An arginine projecting from a long helix marked the binding site on the target, a DinB-like domain-containing protein from Acidobacteriota. Nothing was measured: all structures and effects on binding came from computational prediction.

Target sequence: MSADRAAGILVRFSTAHRTLMTKLREMPPGAAQQQPADDHWSAAQLGCHVALTNDWIASVITGATPMAEPAPPDFRESFSGNTAPGMVKAFPTLQPPDLVSRDAALERLRASGQRMCKAIASLTPERGSGAVVVLPFGTLSLFELADYTASHVARHAAQAGRVMART

Starting 80-residue minibinder: SDIPKVVKKAIIRAMKQYFRDGGNGLTEEEFLDELGDLFALSEDQRRYVRELFPKARRAYEEAKALGLDPLSEDDDDEGL

The two are predicted to dock like this:
Amino acid sequence: MSADRAAGILVRFSTAHRTLMTKLREMPPGAAQQQPADDHWSAAQLGCHVALTNDWIASVITGATPMAEPAPPDFRESFSGNTAPGMVKAFPTLQPPDLVSRDAALERLRASGQRMCKAIASLTPERGSGAVVVLPFGTLSLFELADYTASHVARHAAQAGRVMART
Amino acid sequence: SDIPKVVKKAIIRAMKQYFRDGGNGLTEEEFLDELGDLFALSEDQRRYVRELFPKARRAYEEAKALGLDPLSEDDDDEGL
Repeated sequence: MSADRAAGILVRFSTAHRTLMTKLREMPPGAAQQQPADDHWSAAQLGCHVALTNDWIASVITGATPMAEPAPPDFRESFSGNTAPGMVKAFPTLQPPDLVSRDAALERLRASGQRMCKAIASLTPERGSGAVVVLPFGTLSLFELADYTASHVARHAAQAGRVMART
Repeated sequence: SDIPKVVKKAIIRAMKQYFRDGGNGLTEEEFLDELGDLFALSEDQRRYVRELFPKARRAYEEAKALGLDPLSEDDDDEGL
């Protein structure tokens, strides 16, 4: 049962990751670097933000960033990754640089995607359901956090598509 | 092949979604290369995945033809 859960999250993540990578590759480098408005990220900045978020969450999943705690005995999953609010403003270290080239974003995404998949694949049922992290929008199991990451990539892939349409 | 079971399940499911979506703008070679990159597969593991691909397509099409759920996770790696 729990092995199927990690596989399902991996599939969702891989699909979203491939969509974002494809959108960035299809953009001319200049267009990918151009912000559509003063307070909106370029497509390359979106890619870099996703890469930073992948790496941070992968490090929480693996324990390299020691935020996870044992789940309370009465903990029950209640989080839907598809409806999670954005966290960028609450976590300044996930802000992309002011200027990001398309190719730099692609390389960061590629590497962070590998690290995220390795982290998700390492989740056992015991750790995935038995550890939690406290975030501004709720307490999530590590399975829920991993699932949030897949939804996060998908949301920014759609956002990158909107940036492409404006340029 | 020595691909971890969880990764193999994910790869087979990704192939079925690729068939469902009609490729979604990627050639088969591009799709398989990106899977190999994402899961950091060795060359031997990539060869195994390339051999799985037509088998997964057949399983997808047979399930669809029988009115079954072609994306069912319960038999992702057992029919291959």

The starting design, which served as the first lead, set its first two helices against the target helix bearing that arginine, R18, and a neighbouring helix carrying Q114 and C117. Mutations always refer to the binder.

The first candidate was L26D+L35I+D37E+L38A. Loop residue L26 had rested on target R18, L35 had grazed it, D37 had made a backbone hydrogen bond to target Q114, and L38 had nestled among target S14, H17, G113 and C117. The candidate was expected to be a much weaker binder. It could not be placed reliably; alanine may have left the hollow around position 38 unfilled.

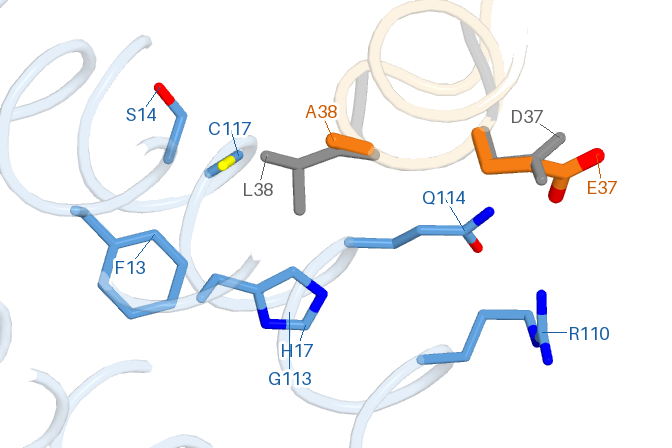
L38A and D37E overlaid on the lead's pose near target S14, H17, Q114 and C117, with old side chains gray, new ones orange and target residues blue. Each close-up shows one of several predicted models, with close polar atoms joined by dashes; the text follows the consensus of the predictions, so the two can differ.

A10V+A14G+Q17K+F31L altered both helices. On the target, A10 had touched L10, A14 had brushed V11 and S14, Q17 had hydrogen-bonded to T15, and F31 had lain against R18. A far weaker binder was predicted, with no dependable orientation. Valine may have crowded the interface, or glycine loosened the helix.

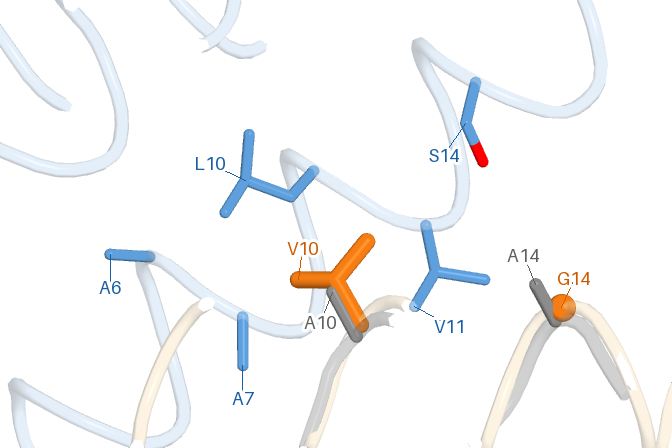
A10V and A14G overlaid on the lead's pose near target L10, V11 and S14.

In N24R+D37E+A40G, the Q114-bonding aspartate changed along with N24 and A40, which had skimmed target T19 and Q114, respectively. This was expected to be a much weaker binder. E37 kept the backbone bond and reached target R110, but binder Q17 lost target T15, and binder L26 and F31 left R18. Those losses probably outweighed the gain.

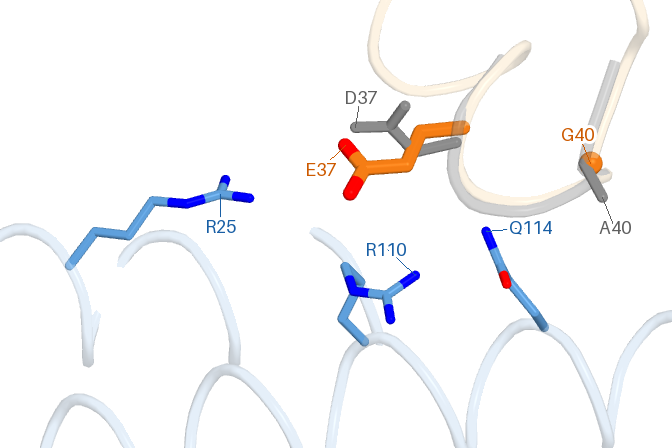
D37E and A40G with target R25, R110 and Q114.

A14G+Q17H+F39H+E73D revisited positions 14 and 17 and replaced F39, which had leaned on target L10 and C117; E73 had no lasting contact. The prediction was a far weaker binder, without a clear binding mode. Polar histidine plausibly suited that hydrophobic patch less than phenylalanine.

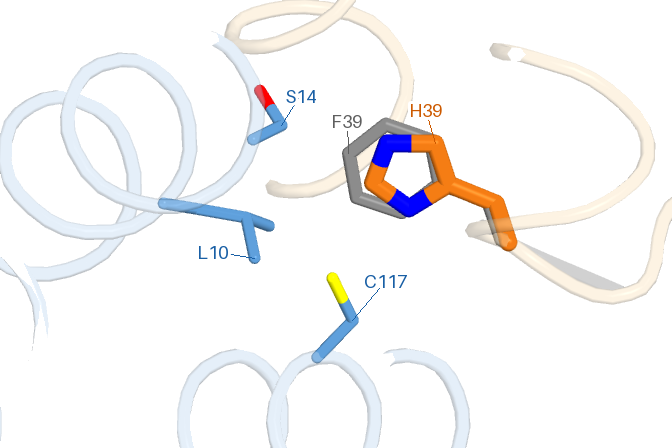
F39H with target L10, S14 and C117.

V7Y+A10Y+R13M lay within the first helix, where V7 had grazed target L10 and A121, A10 had met target L10, and R13 had lain along target V11. It was expected to bind much more weakly. No trustworthy complex emerged, perhaps because the tyrosines held the helices apart.

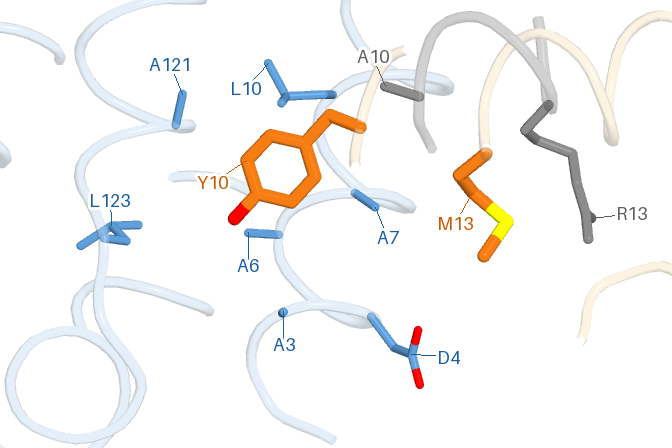
A10Y and R13M with target D4, A6, A7 and L10.

A10N+E34V+E73N changed the alanine facing target L10, the glutamate lying against target R18, and the non-contacting E73. A considerably weaker binder was expected, and its position was unresolved. Asparagine may have been too large or polar at position 10, while valine removed a charge complementary to the arginine.

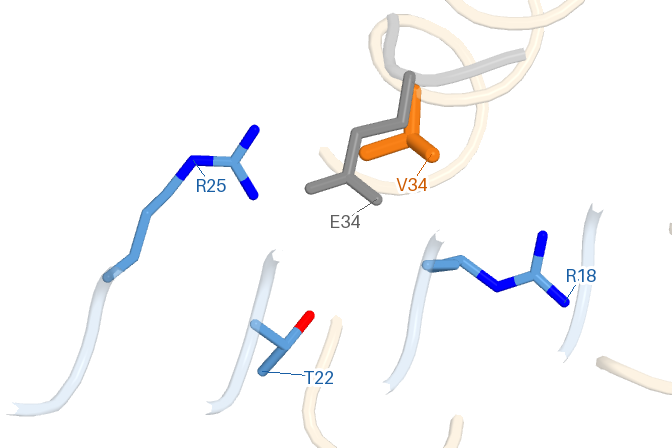
E34V overlaid on the lead's pose near target R18, T22 and R25.

F31D+L38Y+A40Q replaced the ring on target R18, the leucine in the hollow and the alanine beside target Q114. The model anticipated a much weaker binder. Yet D31 formed a salt bridge with R18, Y38 hydrogen-bonded to target H17 and the R18 backbone, and Q40 lay against Q114. Position 38 lost target G113, binder Q17 lost target T15, and binder E73 approached the like-charged target D4. The new polar bonds apparently did not repay these changes.

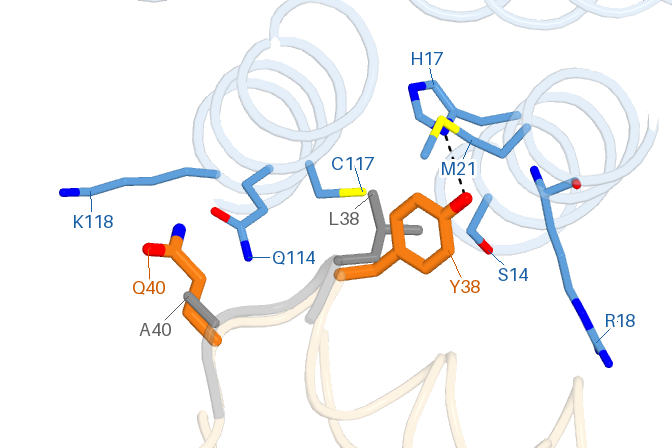
L38Y and A40Q with target S14, H17, R18 and Q114.

K9N+L26W+F39H changed K9, which had touched target A7 and formed a salt bridge with target D4, together with the leucine on R18 and the phenylalanine on L10 and C117. It was expected to be a far weaker binder. Its placement was uncertain, as with the earlier F39H candidate, although that mutation was not isolated in either.

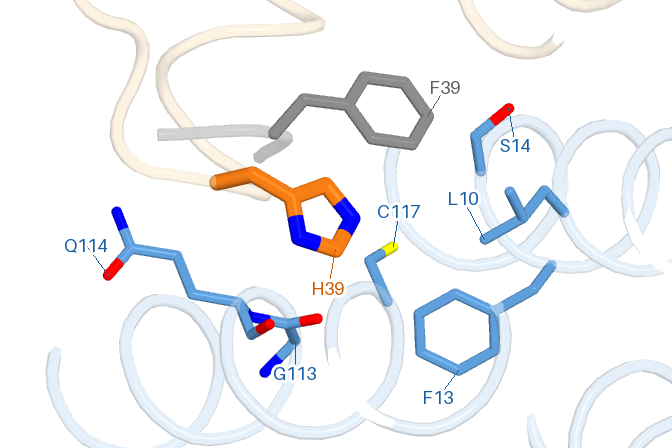
F39H overlaid on the lead's pose near target L10, F13 and C117.

R13H+E34R+L38Y+E73M altered the residues on target V11, on R18 and in the hollow, plus the non-contacting E73. The result was a much weaker predicted binder with no settled position. Arginine at position 34 could have been repelled by target R18 and R25.

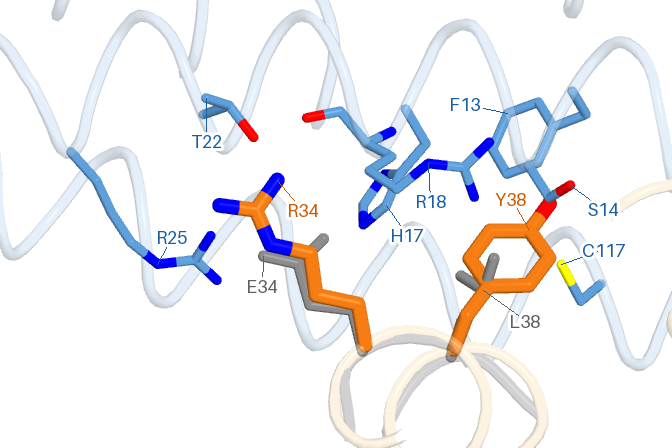
L38Y and E34R overlaid on the lead's pose near target H17, R18 and R25.

A10Q+Q17L+N24Q+L38F changed residues that had met target L10, T15, T19 and the hollow, respectively. A markedly weaker binder was expected. No reliable arrangement was found; leucine could not supply the side-chain bond to T15, and positions 10 and 38 may have been overfilled.

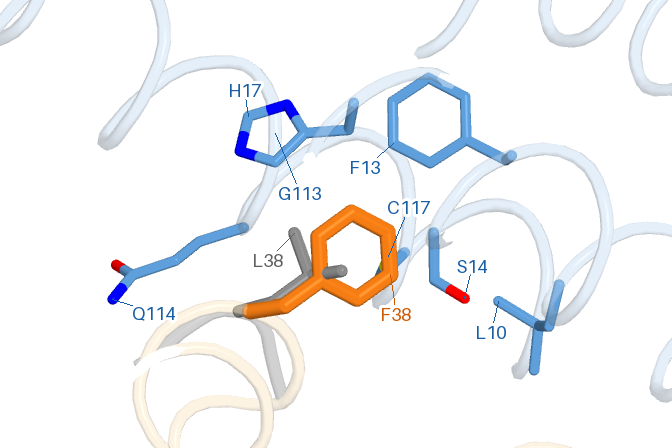
L38F overlaid on the lead's pose near target S14, H17, G113 and C117.

In A10V+F31Y+L35P, the original residues had contacted target L10, lain on R18 and grazed R18, respectively. This candidate was expected to be a far weaker binder and lacked a credible docking position. Proline probably disrupted the second helix, and valine again added bulk at position 10.

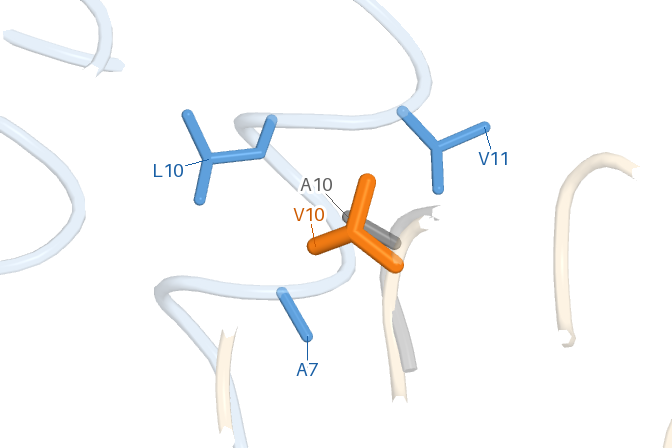
A10V with target A7, L10 and V11.

A14T+Y48E+L71E combined a mutation at the alanine brushing target V11 and S14 with two at positions lacking persistent contacts. It was expected to be a stronger binder and became the current lead. T14 lightly touched target V11, S14 and R18, while both glutamates stayed off the interface. Threonine may have filled spare room, and the added negative charge may have suited the basic site, but the contacts did not clearly explain the gain.

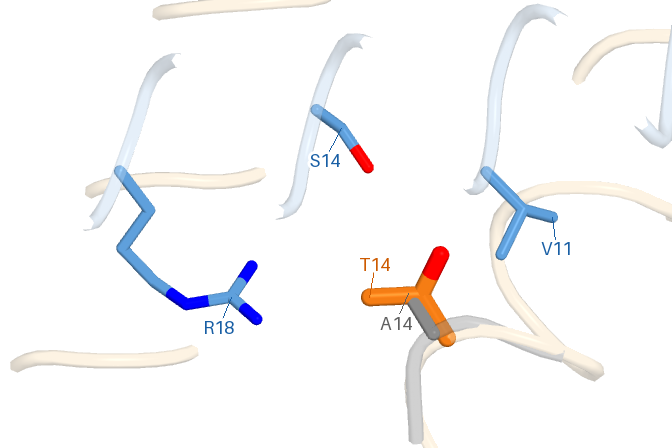
A14T with target V11, S14 and R18.

L52I+E62R+D75P, made on this lead, changed third-helix and tail residues that had no steady hold on the target. An equally strong binder, roughly, was expected, so the lead was retained. The replacements also stayed clear of the target, which probably explained their lack of effect.

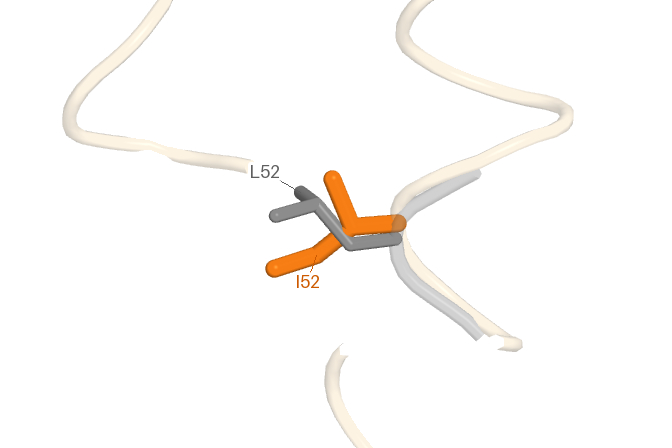
L52I, with no target residue near enough to draw.

A59I+L68E+D75P likewise involved residues without sustained target contacts. Predicted binding was essentially unchanged, and the mutations were not kept. None created a contact, suggesting that these positions lay outside the working surface.

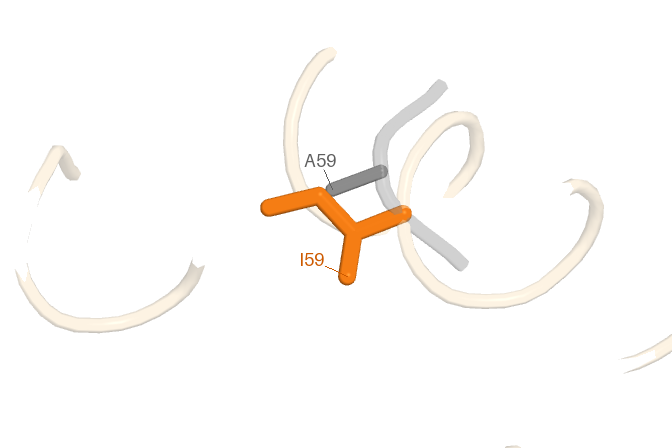
A59I, with no target residue within drawing range.

V7K+R13K+E34S changed the valine near target L10 and A121, the arginine on target V11, and E34, which in the current lead both lay on target R18 and formed a salt bridge with R25. It was expected to be a much weaker binder, with no well-defined complex. Serine was probably too short to reach the arginines, and K7 brought charge beside a nonpolar surface.

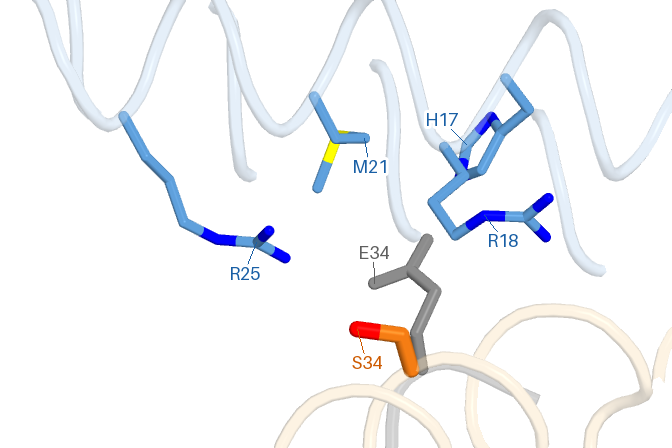
E34S overlaid on the lead's pose near target R18, M21 and R25.

L26E+E34Q+D44A+S72A replaced the leucine on target R18, the glutamate engaging R18 and R25, and two non-contacting residues. A stronger binder was expected, and it became the current lead. E26 formed a salt bridge with R18, Q34 still lay against R18 and hydrogen-bonded to R25, and binder N24 settled onto target T19. Pairing R18 with an acid while keeping F31 in place probably helped, though no mutation was tested alone.

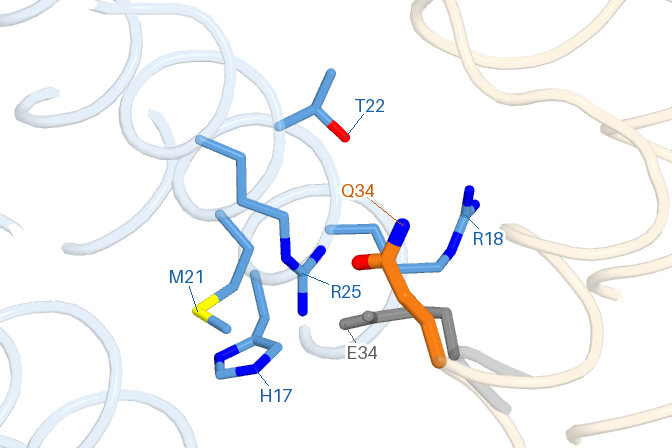
E34Q with target R18, T22 and R25.

The best design overall thus carried A14T+L26E+E34Q+D44A+Y48E+L71E+S72A and was expected to be a stronger binder than the start. Its confidently modelled interface included hydrogen bonds from binder T14 to target S14 and from binder N24 to target T19, while binder K9 no longer paired with target D4.

Final sequence: SDIPKVVKKAIIRTMKQYFRDGGNGETEEEFLDQLGDLFALSEAQRREVRELFPKARRAYEEAKALGLDPEAEDDDDEGL

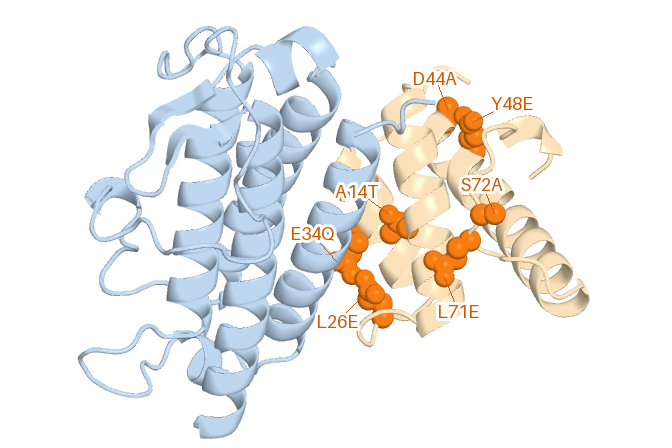
The final complex, with the target pale blue, the binder pale orange and side chains differing from the start as orange spheres.

The predictions favored a hydrophobic anchor bordered by polar partners. L38 filled the hollow at target S14, H17, G113 and C117, and F39 covered L10 and C117. Along the first helix, small V6 and A10 allowed close approach, K9 and R13 lay on target A7 and V11, and polar T14 and Q17 bonded to target S14 and T15. Target R18 was best served by an acid at binder position 26, phenylalanine at 31, and a long polar side chain at 34 that also reached R25.

Since mutations always came in groups, the cautions were inferences. The predictions disfavored candidates that enlarged A10, replaced F31, L38, F39 or Q17, put glycine or proline into the interface helices, or placed a short or positive side chain at position 34.